Student: The target is the putative esterase sll0410 from Synechocystis sp., or possibly one domain of it. Where does the 65-residue minibinder sit?

Target sequence: MSDSPKPQLPPSPQGDHCLVHQQELEAVTEKWFEIMVRVQPHHTDYGGVVWHGTYLTWLETARVECLRSIGVDFADLVKLGCDLPVVSLALRYHRAIRLGQTAVIKVQMQEIQKVRLEWQNQIVCLETGEPCVTGKITLVAIDPAKGKIMRRLPPVVQEHLLKLRQ

Starting binder: MELEKEFVFSDLVSALLIIERDPGGDFDLYVKMFFVTDDNPDSHFEAFHDIVRVIEDYFELFDNL

Tutor: Its third strand pairs with a target strand running from Val87 to Tyr93, while its helix lies across the neighboring surface, reaching target His52. All structures and outcomes here are computed, so experiments might tell a different story.

Student: Binder Thr37, in a loop, rests against target Gly147. What does Thr37Gln do?

Tutor: It is predicted to be harmful, with some doubt, so the start remains our baseline, the best design so far. The glutamine touches target Ile149 instead, and binder Asp26 loses its salt bridge to target Arg92. Other contacts appear, leaving the cause unclear.

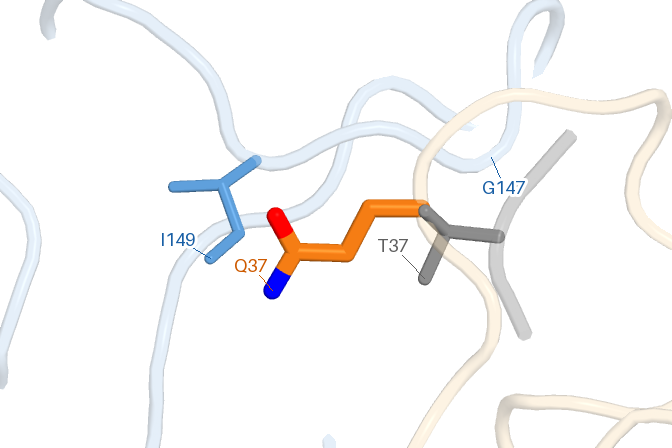
Thr37Gln, with the old binder overlaid on the new pose, shows the old side chain in gray, the new in orange, and target Gly147 and Ile149 in blue. The close-ups each come from a single predicted structure, whose polar contacts are dashed; the text follows the consensus of the predictions, so the two can differ.

Student: On the binder's second strand, Asp22 forms a salt bridge with target Arg92. How does Asp22Gln fare?

Tutor: This mutation is predicted to be helpful and enters the baseline. The neutral glutamine lies against Arg92, which also loses its bridge to binder Asp26, while binder Phe45 meets target Phe74. A negative charge at position 22 seems unnecessary, and improved packing may explain the gain.

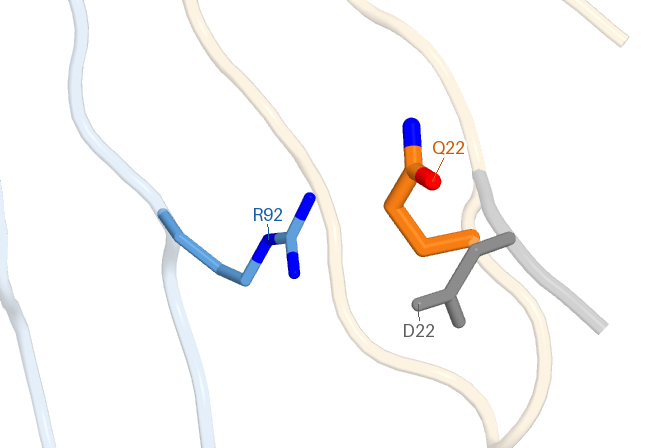
Asp22Gln is shown with target Arg92.

Student: Binder Phe27, on the third strand, shares a backbone hydrogen bond with target Tyr93, while binder loop residue Asn40 has no steady partner. What about Phe27Ile with Asn40Val?

Tutor: The pair is predicted to be helpful, and both are kept. Ile27 retains the backbone bond. The pose shifts, with Val40 touching target Ile142 and bonding backbone to backbone with target Gly147. Binder Asp38 pairs likewise with target Ile149, and binder Asp39 forms a salt bridge with target Lys148. A better seated loop is a plausible reason, though neither mutation is tested alone.

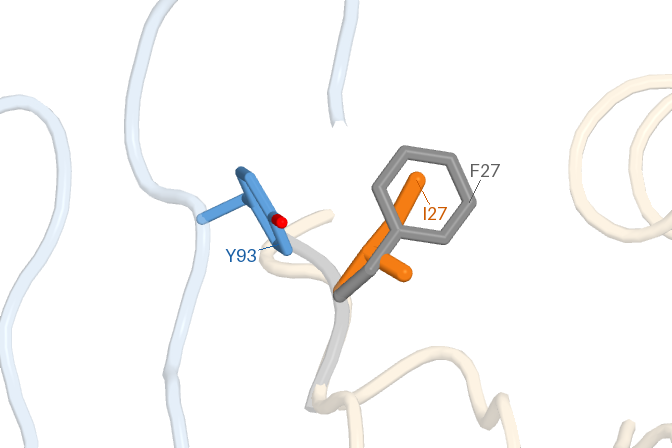
Phe27Ile appears with target Tyr93, the old binder overlaid on the new pose.

Student: Farther along that binder strand, Phe35 leans on target Val87. And Phe35Met?

Tutor: It is predicted to be harmless but no improvement, so the baseline stands. Methionine reaches target Val87 and Ile142, but the binder loop loses those backbone bonds and its salt bridge. The changes may cancel out.

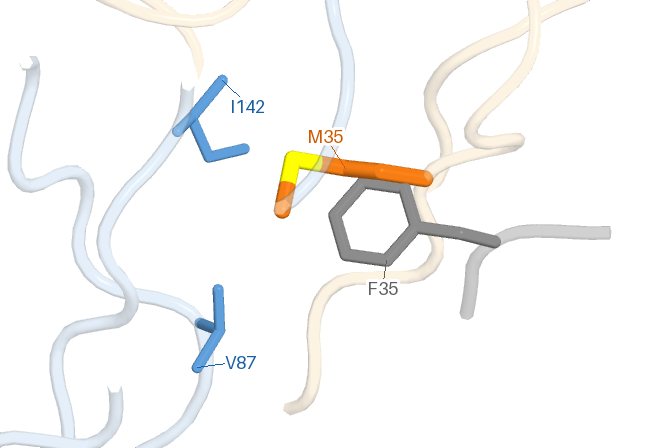
Phe35Met is shown with target Val87 and Ile142.

Student: Another mutant combines Tyr30Phe and Phe35Met on the strand with Asp42Val and Val52Leu on the helix. Beforehand, Tyr30 touches target Lys6, Pro7 and Ala90, Phe35 meets target Val87, Asp42 has no steady contact, and Val52 meets target Leu56. What happens?

Tutor: Together they are predicted to be helpful, and all four carry forward. In a shifted pose, Phe30 only grazes target Leu89 and Ala90, while Met35 contacts target Val87 and Ile149. Val42 settles on target Pro144, and Leu52 reaches target Val86 and Leu89. Binder Phe45 and Phe48 also gain contact with target Val87. Better coverage of this nonpolar surface probably contributes, but the credit belongs to the group.

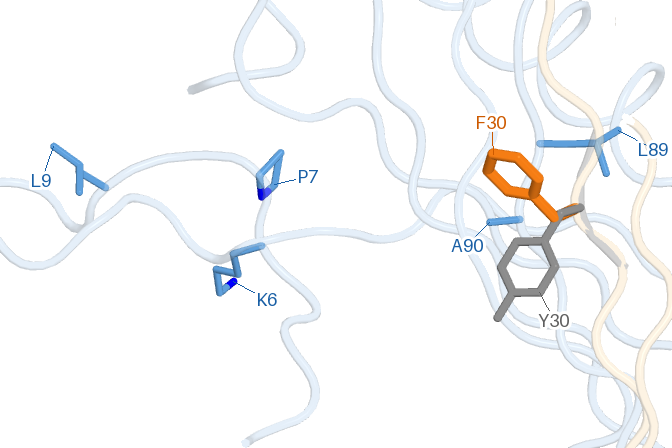
Tyr30Phe is drawn with target Lys6, Pro7, Leu9, Leu89 and Ala90.

Student: Binder Gln22 now just brushes target Arg92. Binder Asp26, on the third strand, touches target Arg92 and His94, hydrogen bonding to the latter. What of Gln22Ile with Asp26Ser?

Tutor: That combination is predicted to be very harmful and is dropped. The binder can no longer be placed reliably. Losing aspartate's polar contacts could matter, but the isoleucine may share the blame.

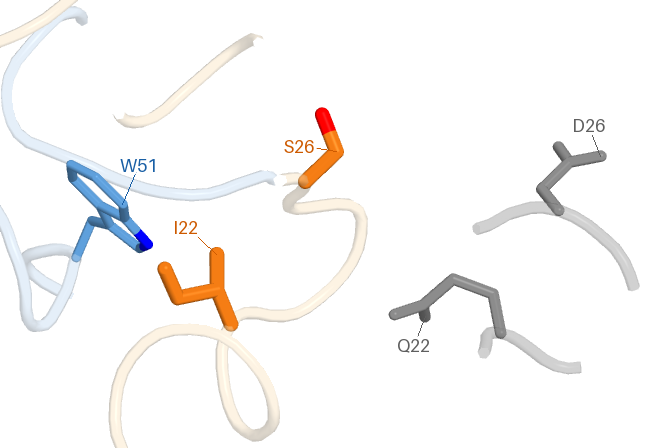
Asp26Ser and Gln22Ile appear with target Trp51, the old binder overlaid on the new pose.

Student: In the binder helix, Phe48 sits against target Val86 and Val87. How does Phe48Ile compare?

Tutor: Although it keeps a hydrophobic side chain, it is predicted to be strongly harmful, so phenylalanine stays. Isoleucine still touches both valines, but binder Met33 and Met35 lose their packing against Val87, and binder Leu52 leaves Val86. The larger ring may support the whole cluster.

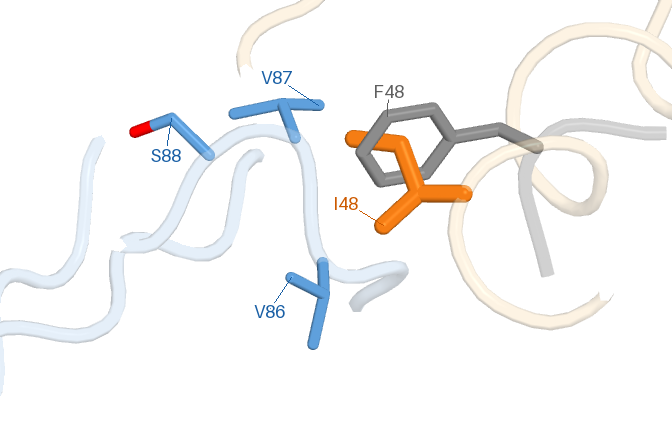
Phe48Ile is shown with target Val86, Val87 and Ser88.

Student: Binder Lys32 lies against target Ser88 across the paired strands, and binder Gln22 has its faint contact with target Arg92. What do Gln22Lys and Lys32Glu do together?

Tutor: They are predicted to be harmless, about level with the baseline, and neither is kept. Glu32 still touches Ser88 and adds a hydrogen bond, while Lys22 puts a positive charge near Arg92. Binder Leu29 also loses contact with target Leu89. The new bond may offset those costs.

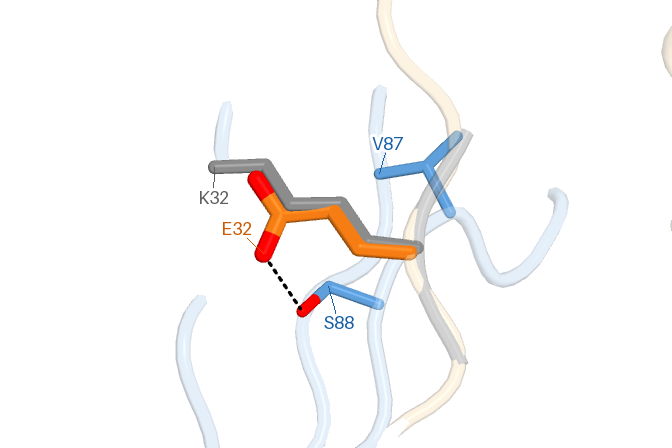
Lys32Glu is drawn with target Val87 and Ser88.

Student: Binder Val42 rests on target Pro144 at the start of the helix. What follows from Val42Gln?

Tutor: This one is predicted to be very harmful, and valine remains. The pose moves, glutamine hardly reaches target Asp83, and binder Met35 trades target Val87 and Ile149 for Ile142. Proline's nonpolar ring likely suits a compact hydrophobic neighbor better than a polar amide.

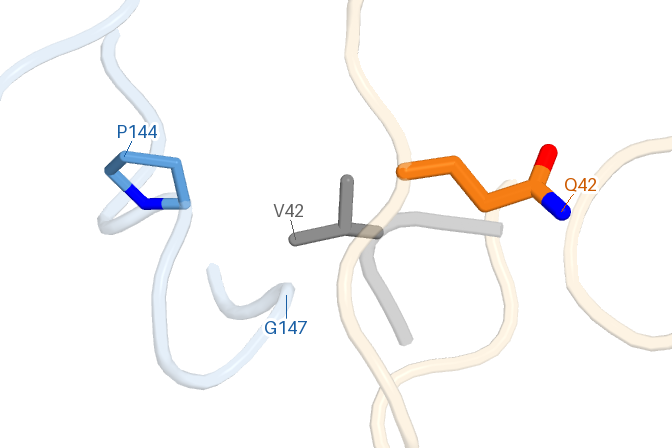
Val42Gln is shown with target Pro144 and Gly147.

Student: On the third strand, binder Asp28 makes a salt bridge to target Arg92. What about Asp28Tyr?

Tutor: The swap is predicted to be harmless, with no gain to change the baseline. Tyrosine lies on target Ala90, while binder Asp26 takes up a bridge to Arg92, which may compensate.

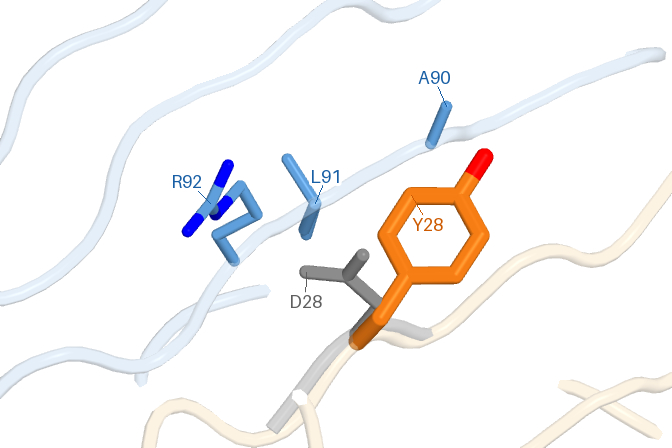
Asp28Tyr appears with target Ala90, Leu91 and Arg92.

Student: Phe45 in the binder helix contacts target Pro85, Val87 and Ile142. How does Phe45Val turn out?

Tutor: It is predicted to be severely harmful and is set aside. No dependable binding arrangement emerges. Valine is presumably too short to span the three nonpolar residues that the ring covers.

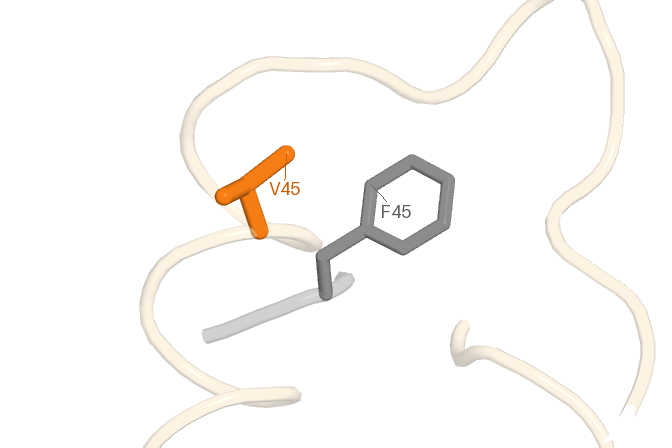
Phe45Val is shown with the old binder overlaid on the new pose.

Student: Binder Val31 both touches target Leu89 and pairs with its backbone, while binder Asp39 skims target Gly147 and Lys148 from the loop. And Val31Asp with Asp39Tyr?

Tutor: These are predicted to be very harmful, so the baseline holds. The binder's position becomes uncertain. Aspartate is a poor strand former and would put a charge against leucine, a likely cost, though the tyrosine's effect cannot be separated.

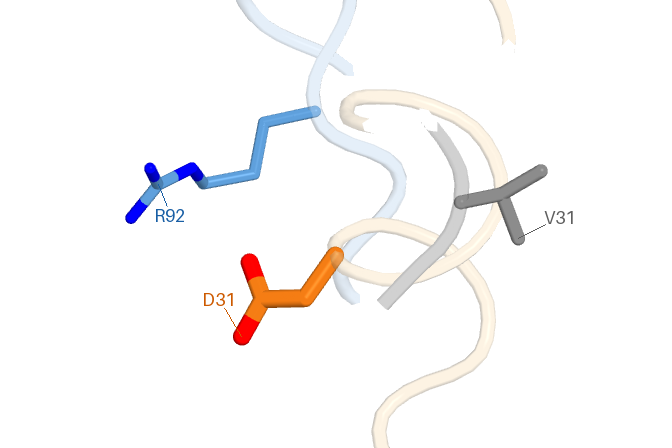
Val31Asp appears with target Arg92, the old binder overlaid on the new pose.

Student: Glu56 in the binder helix touches target Trp51 and His52, hydrogen bonding to the His52 side chain and the backbone of target His52 and Gly53. Binder Lys32 still meets target Ser88. What of Lys32Leu with Glu56Val?

Tutor: The double mutation is predicted to be strongly harmful and is not kept. Leu32 scarcely contacts target Val87 and Ser88, and Val56 merely touches Gly53. Valine's side chain cannot accept hydrogen bonds, which may explain much of the loss, but either mutation could contribute.

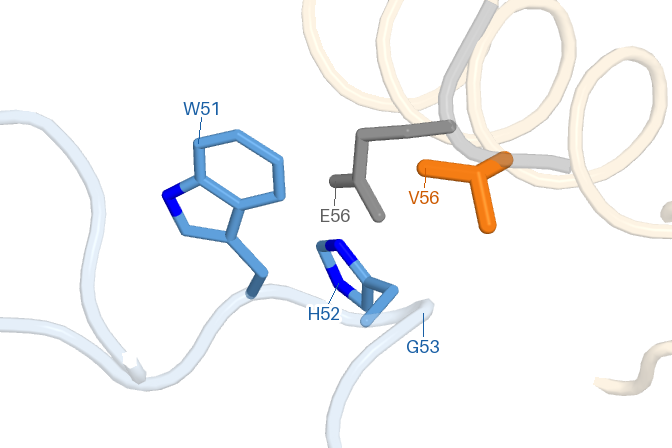
Glu56Val is drawn with target Trp51, His52 and Gly53.

Student: Along the binder strand, Asp26 contacts target Arg92 and His94. Binder Ile27, Val31 and Met33 pair with the backbone of target Tyr93, Leu89 and Val87 respectively, the latter two also packing against their partners. How do Asp26Glu, Ile27Asn, Val31Trp and Met33Ile fare together?

Tutor: The set is predicted to be very harmful, and none carries forward. There is no trustworthy pose to read contacts from. A bulky tryptophan might crowd the paired strands, but any of the four could be involved.

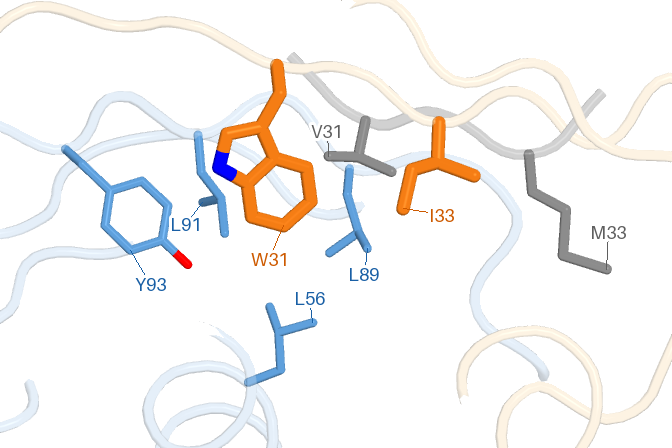
Val31Trp and Met33Ile appear with target Leu56, Leu89, Leu91 and Tyr93, the old binder overlaid on the new pose.

Student: Which design is best overall?

Tutor: The one carrying Asp22Gln, Phe27Ile, Tyr30Phe, Phe35Met, Asn40Val, Asp42Val and Val52Leu. It is predicted to be far better than the start, with a confidently modelled interface.

Final binder: MELEKEFVFSDLVSALLIIERQPGGDIDLFVKMFMVTDDVPVSHFEAFHDILRVIEDYFELFDNL

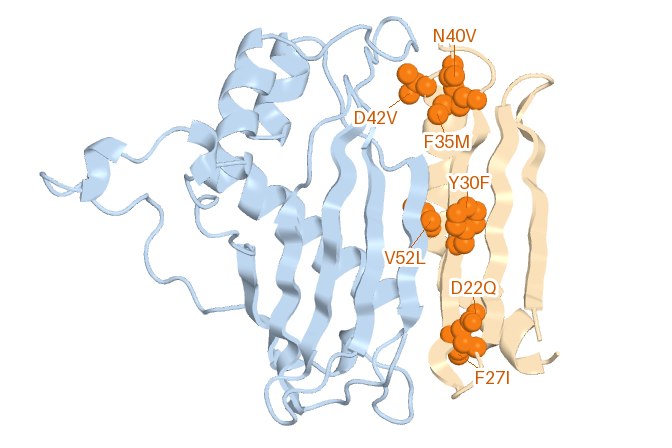
The final complex shows the target in pale blue and the binder in pale orange, with side chains that differ from the start as orange spheres.

Student: So what does this target want from a binder?

Tutor: The predictions favor a strand that pairs with the target's backbone through binder positions 27, 29, 31 and 33, followed by a loop bonded to target Gly147 and Ile149. They favor hydrophobic cover from binder Val31, Met33, Met35 and Leu52, with large rings at 45 and 48 and a compact nonpolar residue at 42. At the polar margins, binder Asp26 bonds to target His94 and binder Glu56 to target His52 and Gly53, though evidence for their importance comes from combined mutations. Salt bridges from binder positions 22 and 28 appear optional.

The predictions argue against shrinking binder Phe45 or Phe48 or making position 42 polar. More tentatively, they disfavor charge or bulk at 31 and removing the acidic groups at 26 and 56.